The target, a nuclear transport factor 2 family protein from Bradyrhizobium, has the sequence: MSSFDAMAAALDWLDAYRASDLSIDDLYTVDAQILCGCGGEKAMSGSLKRKSYWRARFIDKPAGDLIDLADCGGEIVAVTYRTPQDVVQATLSFDADSGLISLHRCGPL

The starting binder is an antibody Fv with the sequence: VH: QVQLVQSGAEVKKPGASVKVSCKAFGYILDPLKIHWVRQAPGQGLEWVGWIYMSSGTTNYAQKFQGRVTMTRDTSISTAYMELSRLRSDDTAVYYCARYIYGTHGLGIWGQGTMVTVSS VL: DIQMTQSPSSVSASVGDRVTIACRASESIFIVLNWYQQRPGKAPQLLIYAASRLLSGVPSRFSGSGSGTDFTLTINSLQPEDFATYYCQQLYSQRRTFGGGTKLEIK

Predicted structure:
Amino acid sequence: MSSFDAMAAALDWLDAYRASDLSIDDLYTVDAQILCGCGGEKAMSGSLKRKSYWRARFIDKPAGDLIDLADCGGEIVAVTYRTPQDVVQATLSFDADSGLISLHRCGPL
Amino acid sequence: QVQLVQSGAEVKKPGASVKVSCKAFGYILDPLKIHWVRQAPGQGLEWVGWIYMSSGTTNYAQKFQGRVTMTRDTSISTAYMELSRLRSDDTAVYYCARYIYGTHGLGIWGQGTMVTVSS
Amino acid sequence: DIQMTQSPSSVSASVGDRVTIACRASESIFIVLNWYQQRPGKAPQLLIYAASRLLSGVPSRFSGSGSGTDFTLTINSLQPEDFATYYCQQLYSQRRTFGGGTKLEIK
Repeated sequence: MSSFDAMAAALDWLDAYRASDLSIDDLYTVDAQILCGCGGEKAMSGSLKRKSYWRARFIDKPAGDLIDLADCGGEIVAVTYRTPQDVVQATLSFDADSGLISLHRCGPL
Repeated sequence: QVQLVQSGAEVKKPGASVKVSCKAFGYILDPLKIHWVRQAPGQGLEWVGWIYMSSGTTNYAQKFQGRVTMTRDTSISTAYMELSRLRSDDTAVYYCARYIYGTHGLGIWGQGTMVTVSS
Repeated sequence: DIQMTQSPSSVSASVGDRVTIACRASESIFIVLNWYQQRPGKAPQLLIYAASRLLSGVPSRFSGSGSGTDFTLTINSLQPEDFATYYCQQLYSQRRTFGGGTKLEIK
């Protein structure tokens, strides 16, 4: 019986995002990628690039209200939340062994 | 599993300050956020605040703004809560707690530290 | 801070009974609500997160429901170990708040 729950981990992720704290990067595997689908693919791999993404994100699109949380199976969770500009969905793929985020996709709905 | 071990009981006079420590042991899979929760004898739970261990970022309940300060020392994996200008209604057990990884809830609790404020 | 109001403050029940405990938030918290059980002399233990999701290892006789402002914890077929105090907690705000608690006593 595993104590890891991807749905709960996604809530922990959103909690860190809403706190605007760069320690959110500790929830990612070393080689995890953030893939932005806003009009083109952009991959932020590795801690330096991911932290640069988060510094900008906290300023540009701080997270507000949680709108939806969906179990996509396979340790994949979709988090739908409000920003000052729009409603955004992040898809978080969790590595089963470590329980950390190995792939983070985001884009507008 | 993460284990949280707190400092021992304190007896203080009104007007004094108290500083409680909370040392974390074990493997940590998510950002280590330490919460402080207190419980007066025979009363309910009261959330005091939290601190991120890596950054030192804090958030306090409105009731404690101006009287509580949370700090940490990452070199020894220890969080601290200091409460100033103590009064008798601050008498309580003070718990540190953190989330069990992947549960989104306070699942790992320290043993509690009794703080008694009396003249 | 978001106020959490639990009712009743205490309830007496017998082994085998069904008990329902209510928790109301002063403003919408969506589903971001936890339930904790605290036995006398012990630290609280998490039972339910996200209003309705049981923590692994929690018996299926516990269930949670609700969204927005009104939430319930239901215990079906009470067992002797279920006599404890139960707390709701909202985690929607960075400034968490607990409800006042509901003491469940043996009749």

The site is largely helical, running from M7 to L27, with the loop residues F4 and D5, the strand from D65 to L69, and G99 alongside. It mixes alanines and leucines with the acidic D12, D15 and D21. Binder residues are marked HC (heavy chain) or LC (light chain), unmarked residues belong to the target, and numbering is sequential along each chain. All structures and all judgments of binding come from computation, not measurement.

Each variant is made from, and compared with, the best design so far, called the baseline. The first combines HC T57N with LC F30L. The threonine, in CDR-H2, hydrogen bonds to D21, and the phenylalanine, in CDR-L1, rests on L66. The variant is predicted to bind far better and becomes the baseline. HC N57 bonds to the backbone of A19, and LC L30 keeps the L66 contact, so that contact needs no aromatic ring. Either replacement, or both, could account for the gain.

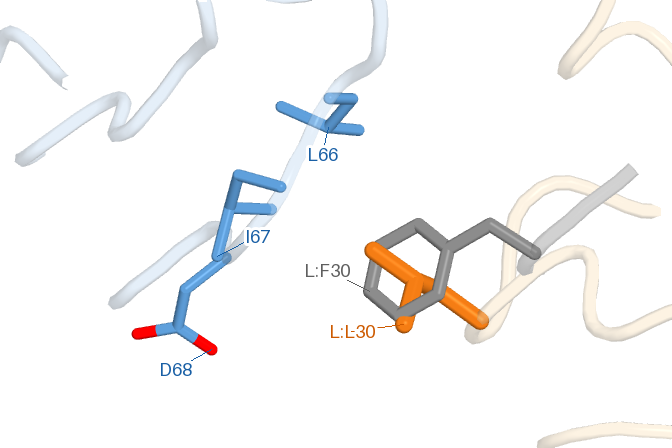
LC F30L beside target L66, I67 and D68, with the old side chain gray, the new one orange and the target blue. Here and below, any dashes link polar atoms that lie close in one sampled model; the description keeps to bonds found in a majority of the models.

HC Y52K replaces a CDR-H2 tyrosine that lies against A16, A19 and D21 and hydrogen bonds to the A16 backbone. It ranks far worse, and the model cannot place the binder reliably. Although lysine might seem suited to an acidic surface, a flexible, charged chain probably cannot cover the two alanines as a flat ring does.

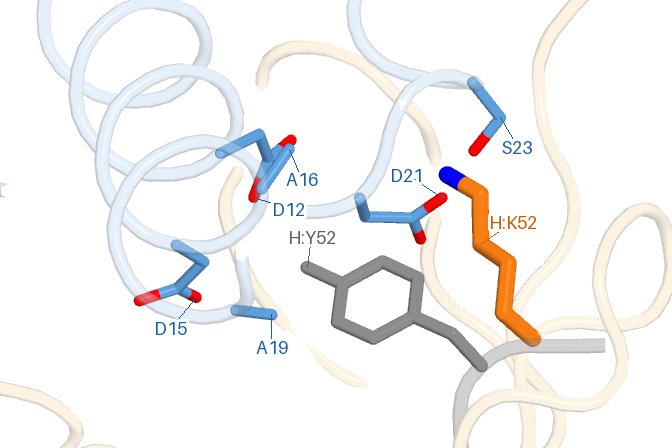
HC Y52K with target A16, A19 and D21.

HC W50D and HC Y101E exchange two aromatics for acids. The CDR-H2 tryptophan covers A19, while the CDR-H3 tyrosine touches F4, L27 and G99 and bonds to the G99 backbone. The pair is predicted to be very damaging, and no dependable structure results. Lost nonpolar contact and repulsion from the target's aspartates are both plausible causes.

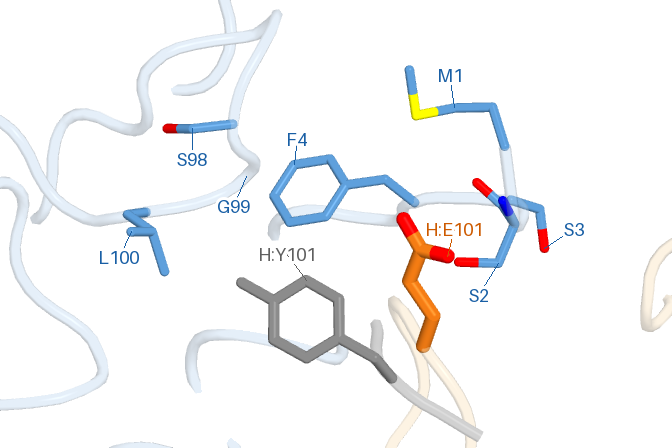
HC Y101E, laid onto the baseline pose, near target F4, G99 and L100.

Another variant joins HC H104V to LC Y92I. The CDR-H3 histidine contacts A8, L11 and D12, hydrogen bonding to the aspartate. The CDR-L3 tyrosine leans on L66, bonds to that residue's backbone, and uses its own backbone to bond to R18. The result is a far poorer predicted binder of uncertain orientation. Neither branched side chain can form hydrogen bonds or reach as far as the ring it replaces, which may explain the loss.

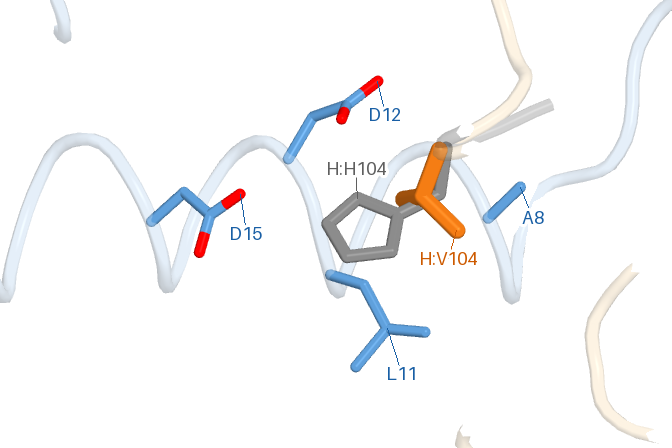
HC H104V with target A8, L11, D12 and D15.

HC L106A and LC L91S shorten leucines in CDR-H3 and CDR-L3, neither in steady contact with the target. This variant ranks better, and both replacements are carried forward. The new residues also stay clear of the target, but HC Y101 and the HC G102 backbone now engage D12 as HC Y99 lets go, and LC S56 bonds to S3. Less bulk behind the interface may let CDR-H3 settle differently.

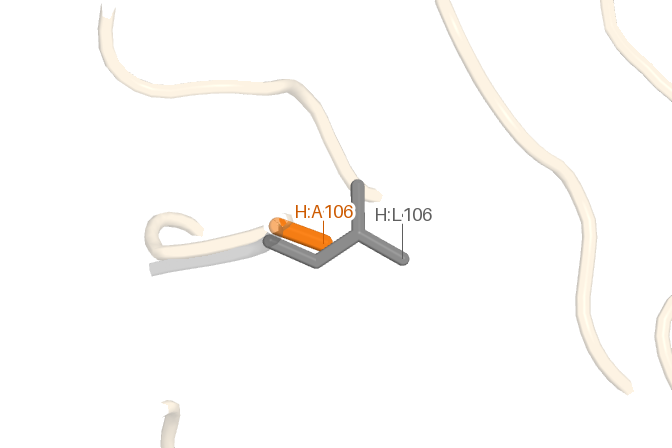
HC L106A, with no target residue near enough to draw.

HC P31G alters a CDR-H1 proline touching S23, D26 and L27, and the accompanying HC N57T alters the asparagine bonded to the A19 and S20 backbones. Together they are predicted to be tolerated, without gain, so the baseline stands. Glycine loses the proline's contacts, while threonine keeps the bond to A19. Asparagine thus appears dispensable here, a reason not to credit it alone for the earlier gain.

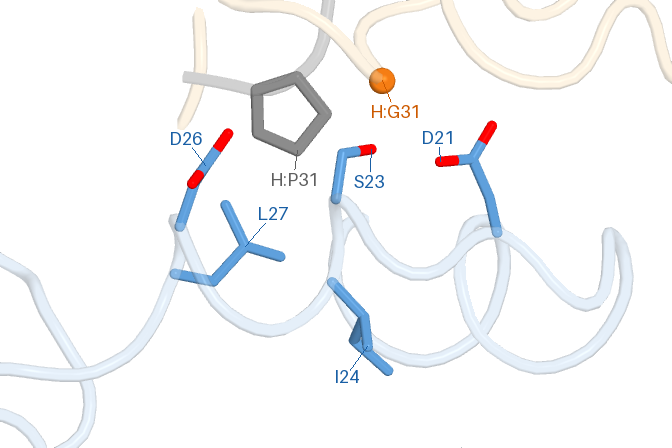
HC P31G with target S23, D26 and L27.

LC L55I changes a CDR-L2 leucine that only grazes S3. It ranks about the same and is not kept. Isoleucine makes no lasting contact, and although contacts shift elsewhere, the position seems too peripheral for side-chain branching to matter.

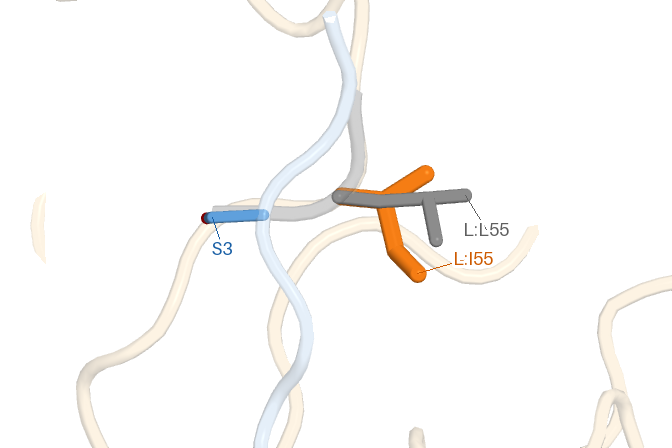
LC L55I beside target S3.

HC Y52R and LC Y92Q put flexible polar chains in place of two tyrosines, the first on A16, A19 and D21, the second on L66 and R18. The variant is predicted to bind much worse, with no trustworthy pose. The two effects cannot be separated, but the result agrees with HC Y52K in suggesting that positive charge is no substitute for that ring.

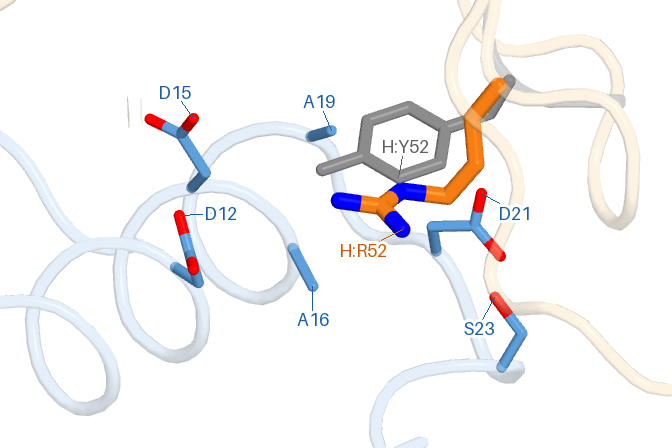
HC Y52R, laid onto the baseline pose, near target A16, A19 and D21.

HC P31A comes paired with HC T103V. The proline sits against S23, D26 and L27, and the CDR-H3 threonine brushes S3, A8 and D12. Predicted binding is essentially unchanged, and the baseline stays. Alanine still reaches S23 and L27, and valine rests on S3, so the threonine hydroxyl apparently contributes little.

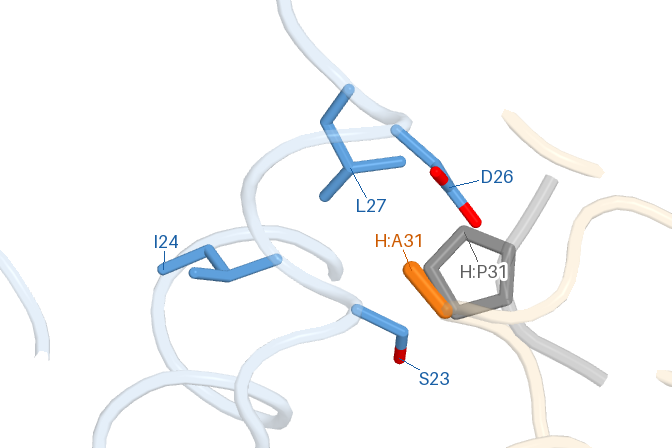
HC P31A with target S23, I24, D26 and L27.

LC Y49N replaces a framework tyrosine lying over D5 and A8. It is predicted to be harmless but brings no advantage and is set aside. Asparagine hydrogen bonds to D5, perhaps offsetting the lost packing. Not every aromatic at this interface seems to need its ring.

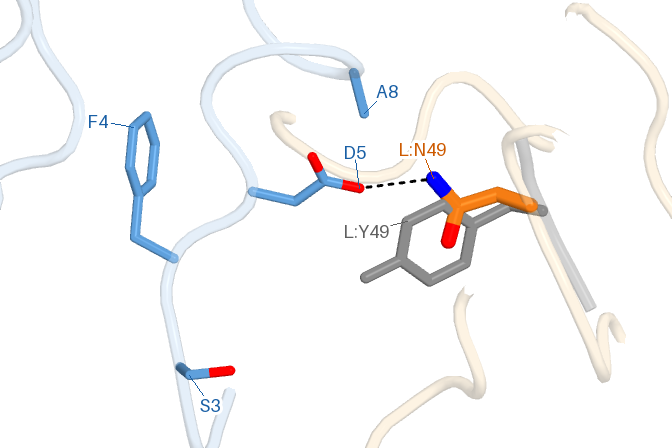
LC Y49N with target S3, F4, D5 and A8.

HC P31A now appears alone, again removing the proline that meets S23, D26 and L27. It ranks about level with the baseline, which remains in place. Alanine retains S23 and L27, and the neighboring HC D30 and HC L32 pick up contacts. As with glycine, the loop appears to manage without proline's rigidity.

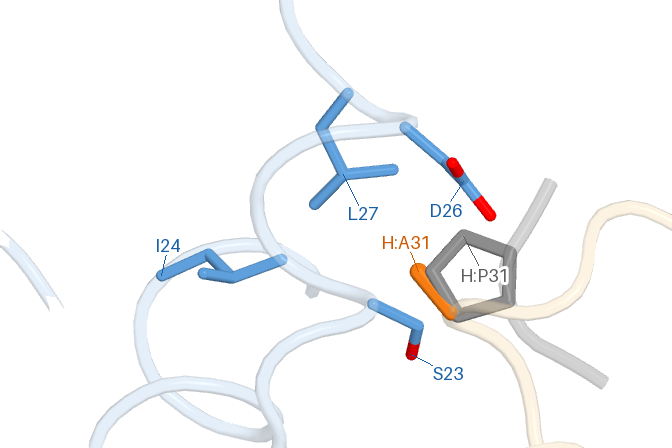
HC P31A facing target S23, D26 and L27.

HC L29V shortens a CDR-H1 leucine that has no regular partner on the target. The ranking hardly moves, and leucine is retained. Valine only skims D26, presumably too lightly to matter.

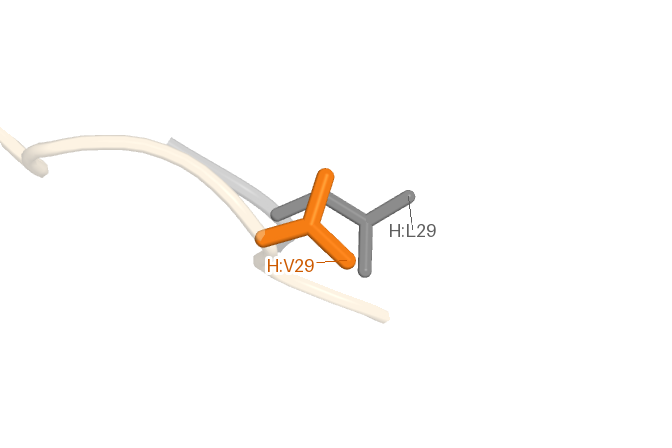
HC L29V, with no target residue within drawing range.

HC K33A removes a CDR-H1 lysine that forms a salt bridge with D15. The replacement is predicted to be helpful and joins the baseline. Alanine makes no steady contact itself. Elsewhere, HC S55 settles against D21 and LC Y49 bonds to D5, while CDR-H3 gives up contacts with F4, D5 and A8. These shifts do not clearly explain the gain. One possibility is that, with LC R96 also paired to D15, the lysine's bridge does not repay the cost of immobilizing it and stripping away its water.

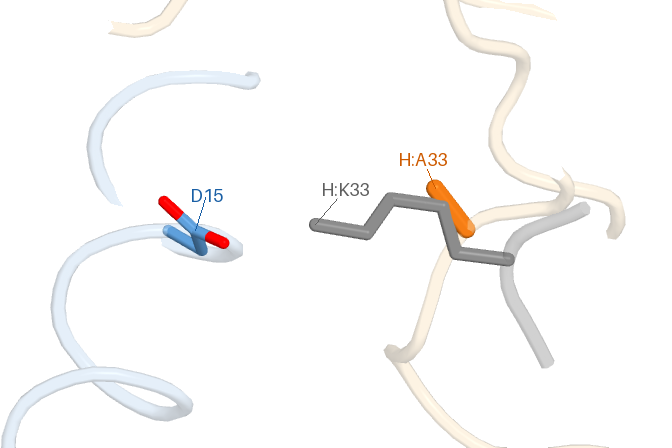
HC K33A beside target D15.

HC W50V shrinks the tryptophan on A19, while HC G102I enlarges the CDR-H3 glycine whose backbone bonds to D12. This is a much poorer predicted binder, and its placement is unresolved. Valine may leave A19 uncovered, and isoleucine may crowd the target or distort the loop.

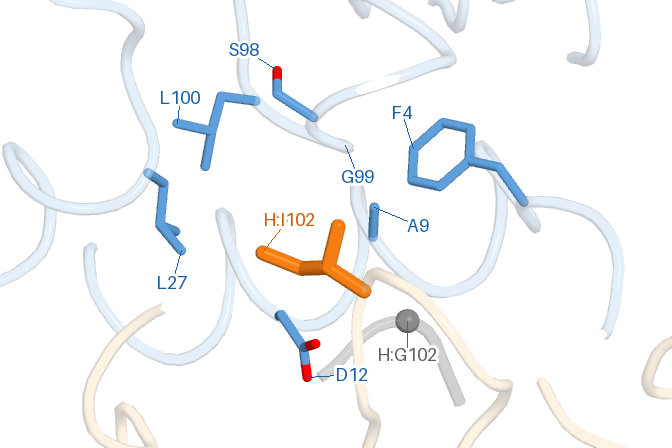
HC G102I with target A9, D12, L27 and G99.

HC D30R reverses the charge of a CDR-H1 residue with no steady contact, and LC L30I reshapes the leucine on L66 and D68. The pair is predicted to be neutral and is not adopted. Arginine reaches L100 but forms no salt bridge, and isoleucine keeps L66, which seems to accept either aliphatic partner.

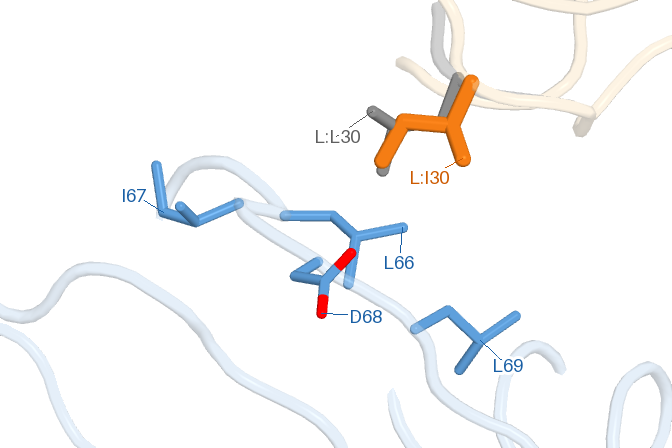
LC L30I with target L66, I67, D68 and L69.

HC Y101V and HC G102I change adjacent residues in CDR-H3. The tyrosine touches A9, D12 and L27 and bonds to the G99 backbone, and the glycine bonds to D12. The combination is predicted to be very harmful and yields no reliable complex. Two β-branched residues probably restrict the loop, and valine cannot supply the tyrosine's hydroxyl. Both variants containing HC G102I rank far worse, but each also loses an aromatic, so its own effect remains unknown.

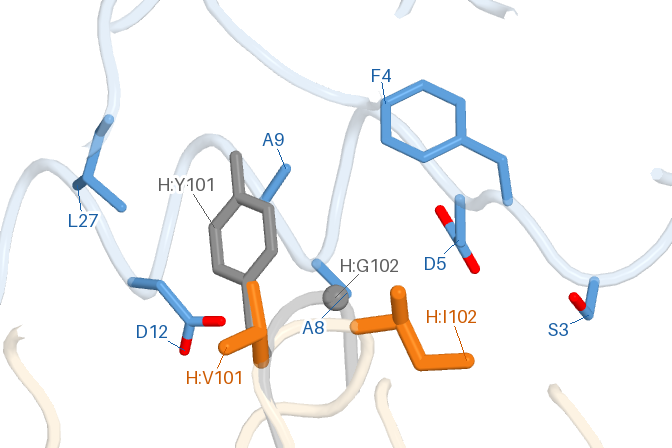
HC Y101V and HC G102I with target F4, A9, D12 and L27.

The best design overall carries HC K33A, HC T57N, HC L106A, LC F30L and LC L91S. It has a confidently modelled interface and is predicted to bind far better than the start. Its sequence is: VH: QVQLVQSGAEVKKPGASVKVSCKAFGYILDPLAIHWVRQAPGQGLEWVGWIYMSSGNTNYAQKFQGRVTMTRDTSISTAYMELSRLRSDDTAVYYCARYIYGTHGAGIWGQGTMVTVSS VL: DIQMTQSPSSVSASVGDRVTIACRASESILIVLNWYQQRPGKAPQLLIYAASRLLSGVPSRFSGSGSGTDFTLTINSLQPEDFATYYCQQSYSQRRTFGGGTKLEIK

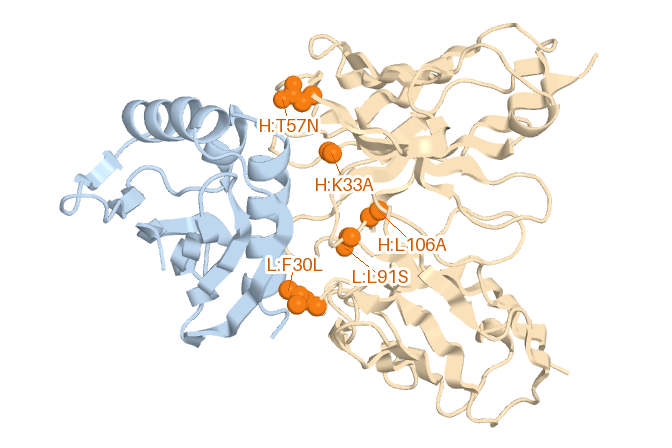
The whole final complex, with the target pale blue, the binder pale orange and the side chains that differ from the start as orange spheres.

Against this target, the predictions favor rings laid over the small helical residues, supported by hydrogen bonds to the target's backbone. The clearest case is HC Y52, on A16, A19 and D21. Paired replacements also support keeping HC W50 on A19, HC Y101 by L27 and G99, HC G102 and HC H104 at D12, and LC Y92 on L66. Around them, the models favor leucine or isoleucine at LC 30 and accept asparagine or threonine at HC 57. LC R53 and LC R96 form salt bridges with D5 and D15, though no variant tests them.

Small side chains are favored at HC 33 and, as a pair, at HC 106 and LC 91, whereas HC 29, HC 30, HC 31, HC 103, LC 49 and LC 55 tolerate the replacements tried. The predictions argue against trading the central rings for charged or short branched residues, and against assuming that an acidic site rewards every positive charge.